# Side-chain replacements in a minibinder against a DUF4327 protein

The target is a DUF4327 domain-containing protein from Cyanophyceae: MSPTLSTPIVHYAINMIRDEARHLVDTGCIARQQPLYVLCQYIPAREWEVVEQELEDNGYLLRDRVSDLLGREDWSND

The starting design is a 93-residue minibinder: SPEDERRIEAILRHLRAFGLSEQDLREIVEFARGLDPRLRREFLREALEVVEDFRSRFGGDSDEVMRELRRKVIEKIMRELMEKFRREAEEQQ

Computed backbone of the complex, before any changes:
């Protein structure tokens, strides 16, 4: 095994983070009422710093709720 | 109040276990004690909820990388919480 010579550029846009959070909610891993820092359980430690920065750049605090990130989509937003 | 002091002690115990420095802990205690009683009780309630929840999710034994991550995350959360209450205290003045 050799070190990765090139790492795919992973675009951690807020929309990607939102989509992953939605997936985790849909699968029952997290709940909309939980704070955003629960995502740390599902994101590799190396990637978390990038995710945390993107959340901050978009005005989200780690104490904000998952529902705040997902936004009000419609009345079925559980 | 005696309840406030019990909550402070519990919060400090959790934060110390996550590796926060004694200087950071003193800063948190001084911040809490500087709030008016109503805001202090609310701050301590929220802080205790957070540290207990964080411990339940991240409190197991782990390697150094995970311990460092946990410390950085809980430090950031505590700073966020203190800033929230600092702003609320300023609004009451």
């Amino acid at each position: 095994m050799s070190p990765t010579l090139s790492t795919p550029i992973v675009h951690y846009a807020i929309n990607m983070i939102r989509d992953e959070a939605r997936h985790l909610v849909d699968t029952g891993c997290i709940a909309r009422q939980q704070p955003l820092y629960v995502l740390c359980q599902y994101i590799p430690a190396r990637e978390w710093e990038v995710v945390e920065q993107e959340l901050e750049d978009n005005g989200y605090l780690l104490r904000d709720r998952v529902s705040d990130l997902l936004g009000r989509e419609d009345w079925s937003n559980d | 109040s005696p309840e406030d002091e019990r909550r402070i002690e519990a919060i400090l115990r959790h934060l110390r276990a996550f590796g926060l420095s004694e200087q950071d802990l003193r800063e948190i205690v001084e911040f809490a004690r500087g709030l008016d009683p109503r805001l202090r009780r609310e701050f301590l309630r929220e802080a205790l909820e957070v540290v207990e929840d964080f411990r339940s999710r991240f409190g197991g034994d782990s390697d150094e990388v995970m311990r460092e991550l946990r410390r950085k995350v809980i430090e950031k959360i505590m700073r966020e919480l203190m800033e929230k209450f600092r702003r609320e205290a300023e609004e009451q003045q």

The target site combines a largely nonpolar surface (Tyr37, Val38, Cys40, Trp48, Leu61 and Leu62) with the acidic Glu49, Glu52 and Glu56 and a basic loop residue, Arg63. The binder meets it with helices 3 and 4.

All structures and outcomes here are computed rather than measured, with the effect of each change deduced from how a predictive model rates the interface. Each trial alters the binder and is compared with the parent, the best design up to that point.

## Trial 1: phenylalanine 58 to leucine, lysine 76 to glutamate

Predicted affinity is much lower. On binder helix 4, Lys76 forms salt bridges with target Glu52 and Glu56, whereas glutamate puts a negative charge beside both, probably causing repulsion. On helix 3, Leu58 still rests against target Cys40 and Gln41 and adds Tyr37, so its share of the loss is unclear.

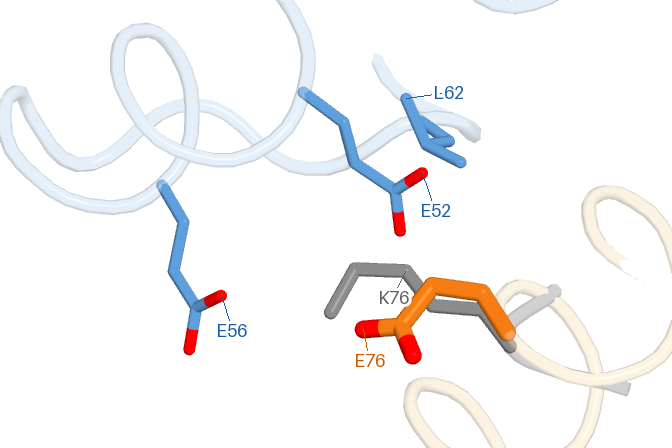
Lysine 76 to glutamate, with the old side chain gray, the new one orange, and target Glu52, Glu56 and Leu62 blue. Only one of the repeated predictions is pictured each time, with dashes for its possible hydrogen bonds; the text counts only contacts that most of the models share.

## Trial 2: aspartate 53 to arginine, phenylalanine 58 to glutamine

This pair is predicted to be very damaging. In the parent, Asp53 hydrogen-bonds to target Tyr37, and Phe58 covers target Cys40 and Gln41. Reversing the charge and removing the ring could disrupt both interactions, but the variant cannot be placed reliably on the target.

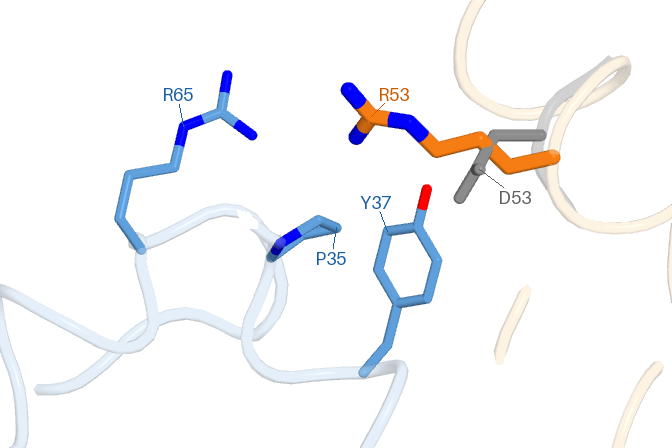
Aspartate 53 to arginine, overlaid on the parent's pose near target Pro35, Tyr37 and Arg65.

## Trial 3: alanine 10 to lysine, lysine 76 to arginine

These replacements lower predicted affinity. Binder Arg76 keeps lysine's salt bridges to target Glu52 and Glu56, and position 10, on helix 1, has no consistent target contact in either form. The contacts do not explain the loss.

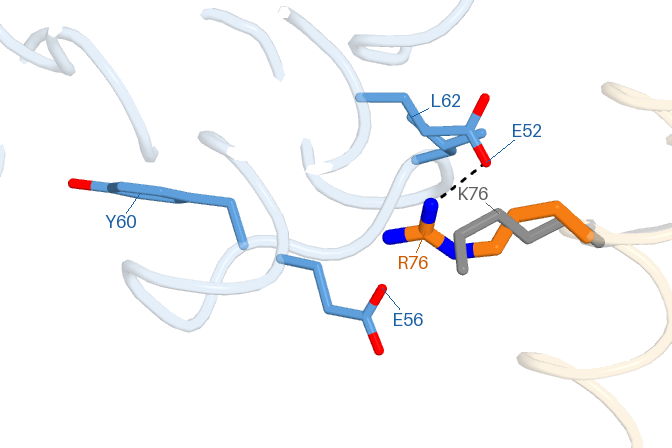
Lysine 76 to arginine beside target Glu52, Glu56, Tyr60 and Leu62.

## Trial 4: phenylalanine 58 to tyrosine, lysine 76 to threonine

The combination is predicted to be very harmful. Binder Tyr58 stays against target Cys40 and Gln41 and adds hydrogen bonds to the backbone of Tyr37 and Val38. Binder Thr76 trades lysine's salt bridges for a hydrogen bond to target Glu52. Either burial of the tyrosine hydroxyl or loss of the charge could be costly; this trial cannot separate them.

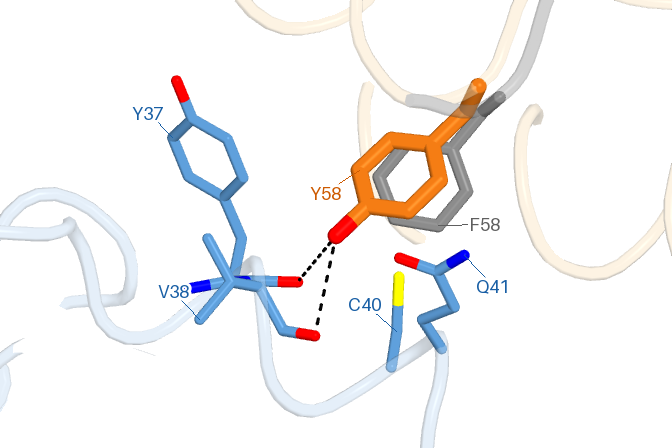
Phenylalanine 58 to tyrosine with target Tyr37, Val38, Cys40 and Gln41.

## Trial 5: aspartate 36 to glutamate, arginine 57 to phenylalanine

Predicted affinity is lower than the parent's. Binder Arg57 lies against target Val38 and Gln41, while phenylalanine covers Gln34, Pro35, Tyr37 and Val38. The hydrogen bond from binder Asp53 to target Tyr37 disappears, which may outweigh the new packing. Position 36, in a binder loop, makes no lasting target contact.

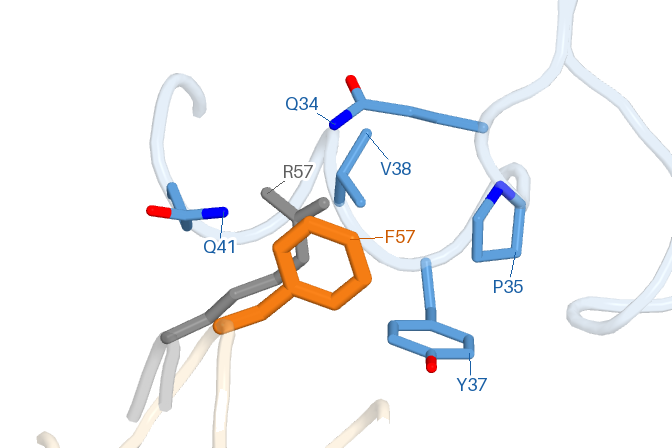
Arginine 57 to phenylalanine among target Gln34, Pro35, Tyr37, Val38 and Gln41.

## Trial 6: lysine 72 to arginine, glutamate 80 to glutamine

These replacements are predicted to be advantageous, and both are carried forward. Binder Lys72 pairs only with target Glu49, whereas arginine also reaches Glu52. Binder Gln80 keeps contact with target Leu61 and the hydrogen bond to the Leu62 backbone, but loses the one to the Arg63 backbone. Elsewhere, binder Val50 meets target Tyr37 and Arg63, as binder Leu81 leaves Arg63.

Wider charge pairing and the removal of a carboxylate near an acidic surface are both plausible benefits, though neither is isolated.

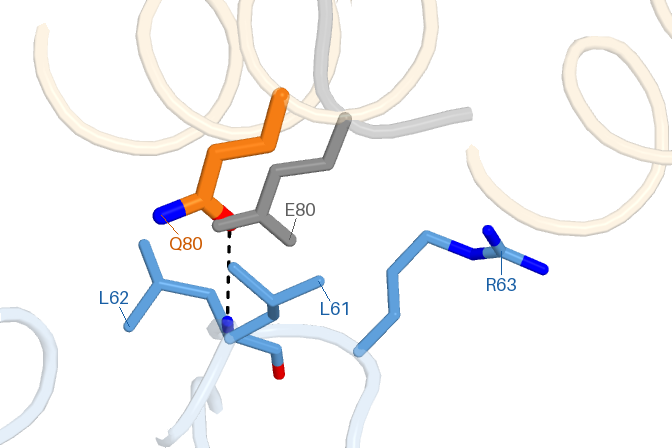
Glutamate 80 to glutamine beside target Leu61, Leu62 and Arg63.

## Trial 7: isoleucine 77 to leucine, lysine 84 to glutamate

Against the new parent, predicted affinity is far lower. Binder Ile77 fits among target Tyr37, Leu62 and Arg63, and leucine's different branching may suit that space poorly. Replacing binder Lys84 might be expected to relieve repulsion from target Arg63, but no dependable pose emerges to show what either change does.

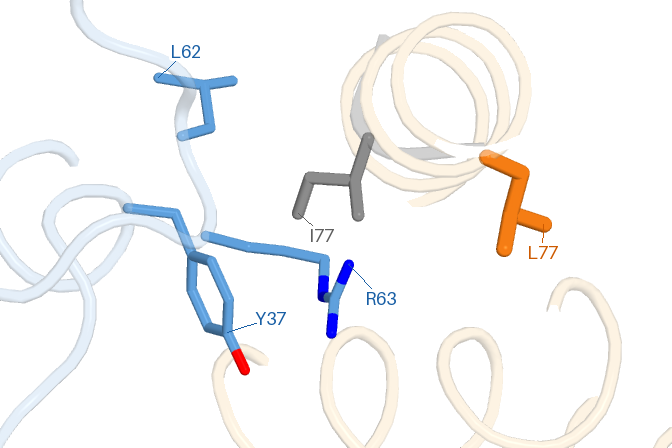
Isoleucine 77 to leucine, overlaid on the parent's pose near target Tyr37, Leu62 and Arg63.

## Trial 8: lysine 76 to threonine, methionine 82 to leucine

Predicted affinity is higher, and this variant becomes the parent. Binder Thr76 gives up the salt bridge to target Glu56, hydrogen-bonds to Glu52, and remains against Glu52 and Leu62. Target Glu56 gains a salt bridge from binder Arg79 and a hydrogen bond from binder Gln80, although the binder's acidic Glu83 is now close too. Position 82 has no regular target contact.

The shorter threonine may let its neighbours reach Glu56, but an indirect contribution from binder Leu82 remains possible. Threonine also appears in trial 4, suggesting that the loss there reflects the tyrosine or the different parent.

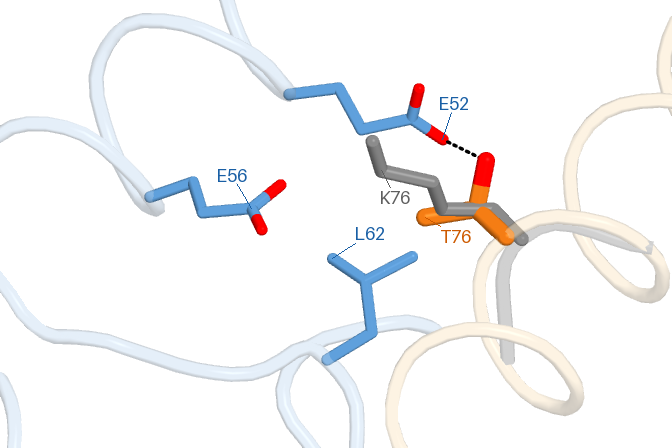
Lysine 76 to threonine with target Glu52, Glu56 and Leu62.

## Trial 9: valine 65 to isoleucine, glutamine 80 to valine

Together these are predicted to be highly damaging. Binder Gln80 hydrogen-bonds to target Glu56 and the Leu62 backbone, which a valine side chain cannot do. Binder Val65 only grazes target Ala45, making position 80 the more obvious suspect, but the variant's placement is uncertain.

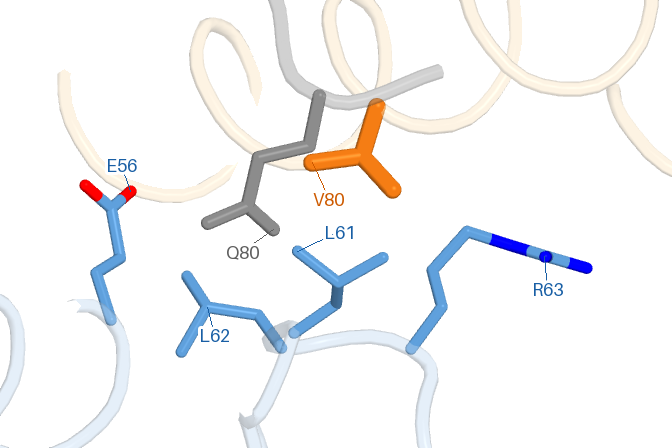
Glutamine 80 to valine near target Glu56, Leu61, Leu62 and Arg63.

## Trial 10: phenylalanine 58 to tyrosine, lysine 84 to glutamate

The result is a much lower predicted affinity. Binder Phe58 sits against target Tyr37, Cys40 and Gln41, and binder Lys84 near target Arg63; the new contacts cannot be assigned. Each replacement features in an earlier large loss, so either may contribute.

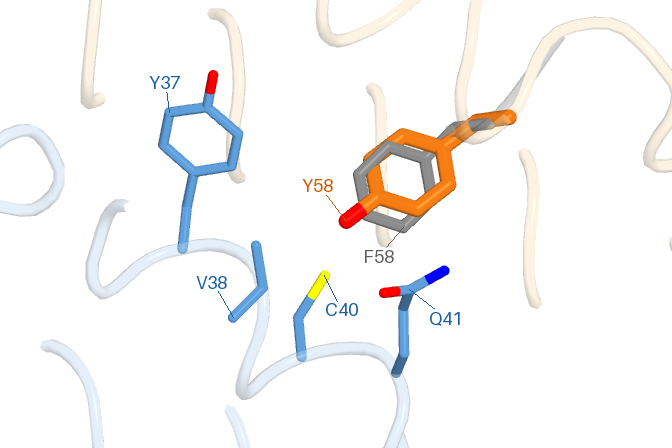
Phenylalanine 58 to tyrosine, superimposed on the parent's pose with target Tyr37, Val38, Cys40 and Gln41.

## Trial 11: leucine 25 to glutamine, leucine 81 to tyrosine

This pairing is predicted to be strongly harmful. Binder Leu81 touches target Arg63 again in the current parent, and tyrosine does likewise. However, Arg63 loses its salt bridge with binder Glu46 and its packing with Val50 and Ile77, while gaining contact with binder Lys84. The bulky ring may draw the arginine away from its partners. Binder position 25 lacks stable target contacts, though glutamine there could disturb the fold.

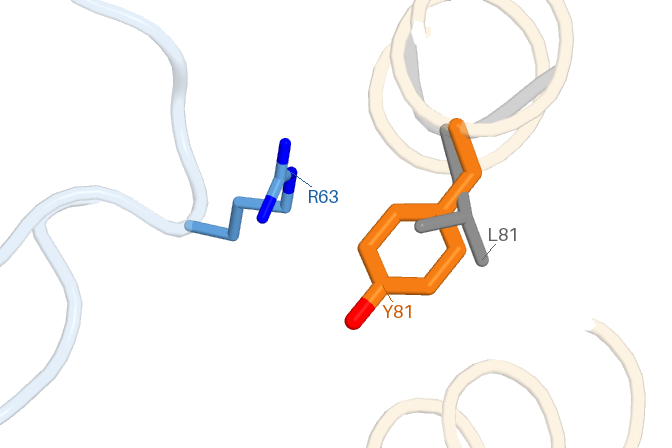
Leucine 81 to tyrosine beside target Arg63.

## Trial 12: phenylalanine 58 to tyrosine, leucine 81 to tyrosine

Predicted affinity falls far below the parent's. The replacements add a hydroxyl near target Cys40 and bulk near target Arg63. The earlier difficulties may recur together, but the modelled arrangement is too uncertain to confirm this.

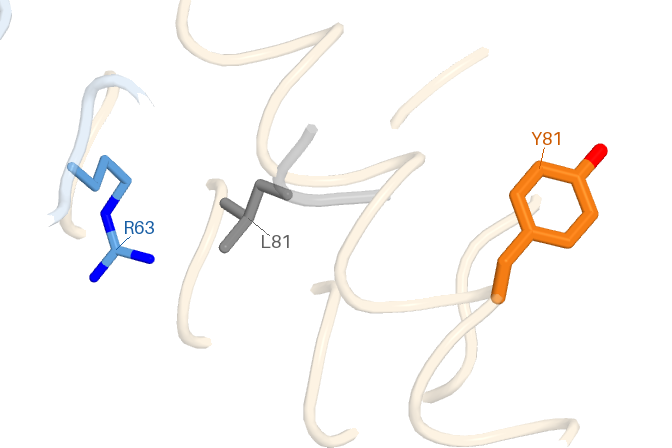
Leucine 81 to tyrosine, overlaid on the parent's pose beside target Arg63.

## Trial 13: arginine 33 to glutamate, phenylalanine 58 to tyrosine

These changes are predicted to be severely damaging. Binder Arg33, on helix 2, has no persistent target contact, and the variant finds no convincing pose. Binder Tyr58 accompanies a large loss with every partner so far, suggesting that the surface around target Cys40 prefers an unsubstituted ring.

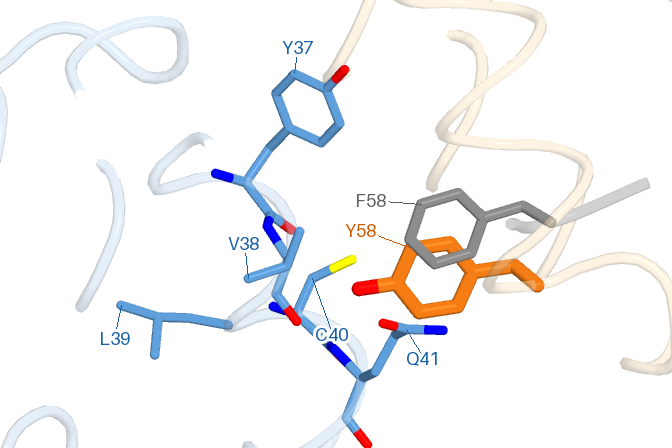
Phenylalanine 58 to tyrosine, set on the parent's pose with target Tyr37, Val38, Leu39, Cys40 and Gln41.

## Trial 14: glycine 34 to alanine, phenylalanine 43 to methionine

The pair is predicted to be tolerated, with no clear gain, so the parent is retained. Neither binder position, on helices 2 and 3 respectively, consistently touches the target before or after, which fits the neutral result.

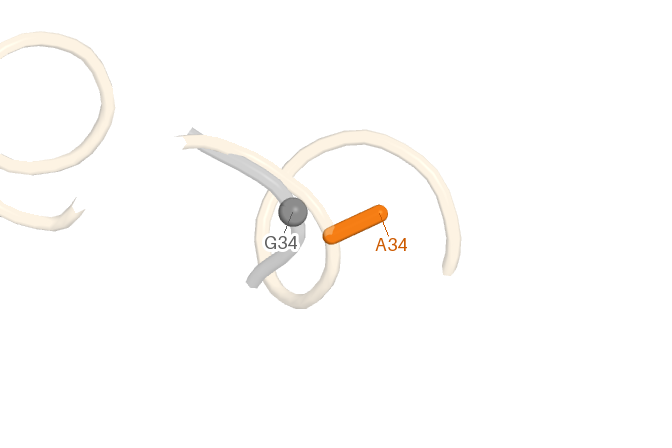
Glycine 34 to alanine, with no target residue near enough to draw.

## Trial 15: arginine 33 to glutamate, leucine 81 to tyrosine

Predicted affinity is sharply lower. Binder position 33 still has no lasting target contact. Binder Tyr81 takes leucine's place against target Arg63, which again loses contact with binder Ile77. This echo of trial 11 points toward the tyrosine, although it is not tested alone.

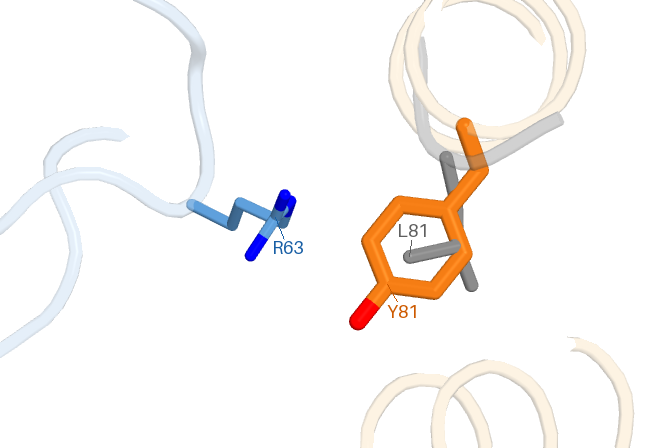
Leucine 81 to tyrosine next to target Arg63.

## Trial 16: valine 73 to isoleucine, arginine 79 to lysine

These conservative replacements are predicted to be harmful. Binder Ile73 preserves valine's contacts with target Cys40 and Trp48. Binder Lys79, however, does not keep the salt bridge to target Glu56, and the hydrogen bond from binder Gln80 to Glu56 also goes. Arginine's reach may matter more than charge alone, even though binder Glu83 no longer lies near that glutamate.

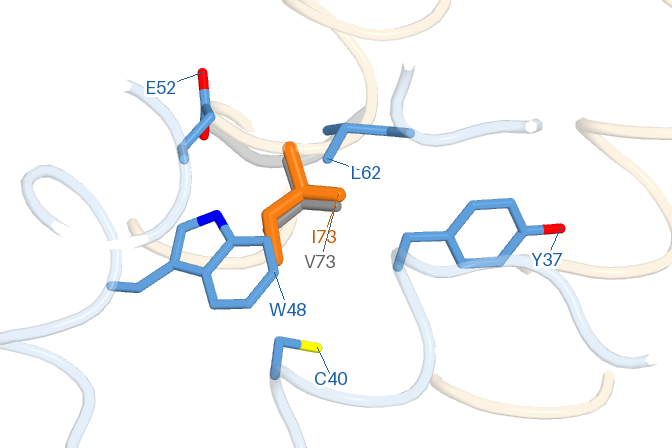
Valine 73 to isoleucine among target Tyr37, Cys40, Trp48, Glu52 and Leu62.

## Trial 17: valine 65 to isoleucine, leucine 81 to glutamine

The variant has a far lower predicted affinity. A polar glutamine may replace binder Leu81 poorly against target Arg63, but there is no trustworthy pose to check. Binder Ile65 is shared with trial 9, so extra bulk near target Ala45 cannot be dismissed either.

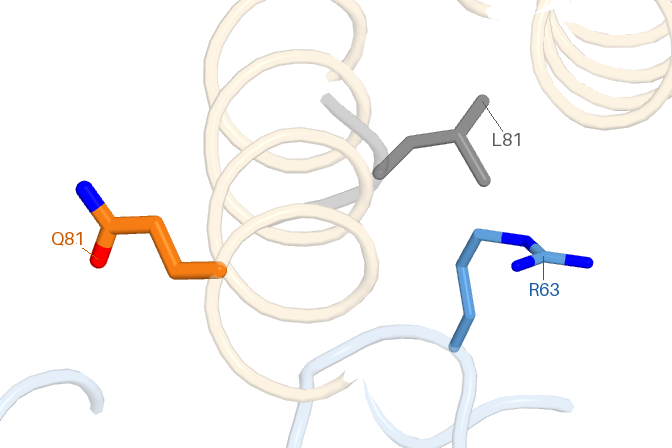
Leucine 81 to glutamine, superimposed on the parent's pose beside target Arg63.

## Trial 18: leucine 69 to glycine, glutamine 80 to asparagine

The predicted effect is very damaging. Glycine removes the binder side chain that meets target Ala45 and Trp48, and it generally destabilizes helices. Asparagine may be too short to reproduce glutamine's hydrogen bonds to target Glu56 and Leu62. Both explanations are tentative, because the variant's position on the target is unresolved.

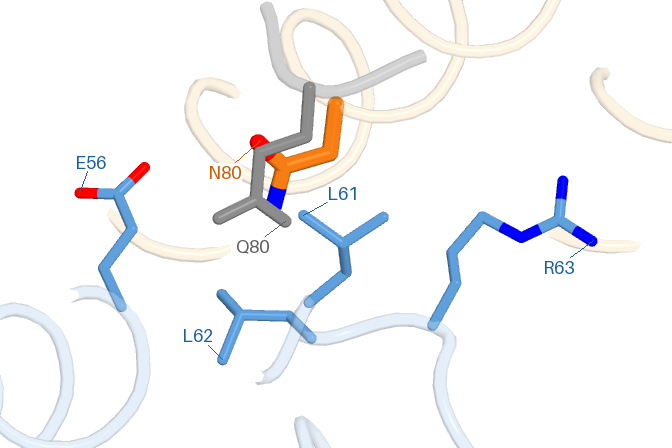
Glutamine 80 to asparagine near target Glu56, Leu61, Leu62 and Arg63.

## The final design

The best design overall comes from trial 8: SPEDERRIEAILRHLRAFGLSEQDLREIVEFARGLDPRLRREFLREALEVVEDFRSRFGGDSDEVMRELRRRVIETIMRQLLEKFRREAEEQQ

It carries lysine 72 to arginine, lysine 76 to threonine, glutamate 80 to glutamine and methionine 82 to leucine. Its predicted affinity is much higher than the starting design's, and its interface is modelled with confidence.

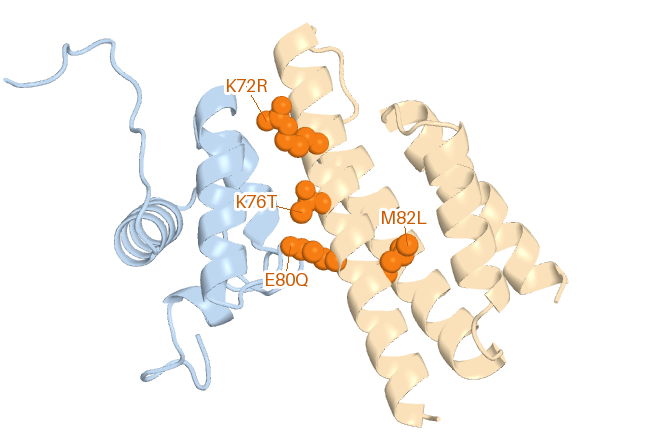
The final complex, with the target pale blue, the binder pale orange and side chains that differ from the start as orange spheres.

## What the predictions favor

The predictions favor a closely fitted nonpolar core. Binder Phe54 and Phe58 cover the region around target Tyr37, binder Leu69 and Val73 meet target Trp48, and binder Ile77 spans target Tyr37, Leu62 and Arg63. Binder Val50 and Leu81 also flank Arg63, which pairs with binder Glu46. On helix 3, Asp53 supplies a hydrogen bond to target Tyr37, and Arg57 lies against target Val38.

Facing target Glu52 and Glu56, the favored binder has a small hydroxyl side chain at 76, arginine at 79 and glutamine at 80, which also reaches the target Leu62 backbone. Binder Arg72 is retained, but its salt bridges are absent from the final interface, leaving its role uncertain.

Because replacements come in pairs, individual cautions remain inferences. The most consistent are against tyrosine at binder positions 58 and 81. The predictions also discourage a negative charge at 76 or 84, a shorter side chain at 80, glycine at 69, and assuming that a conservative replacement at 65, 73, 77 or 79 is harmless.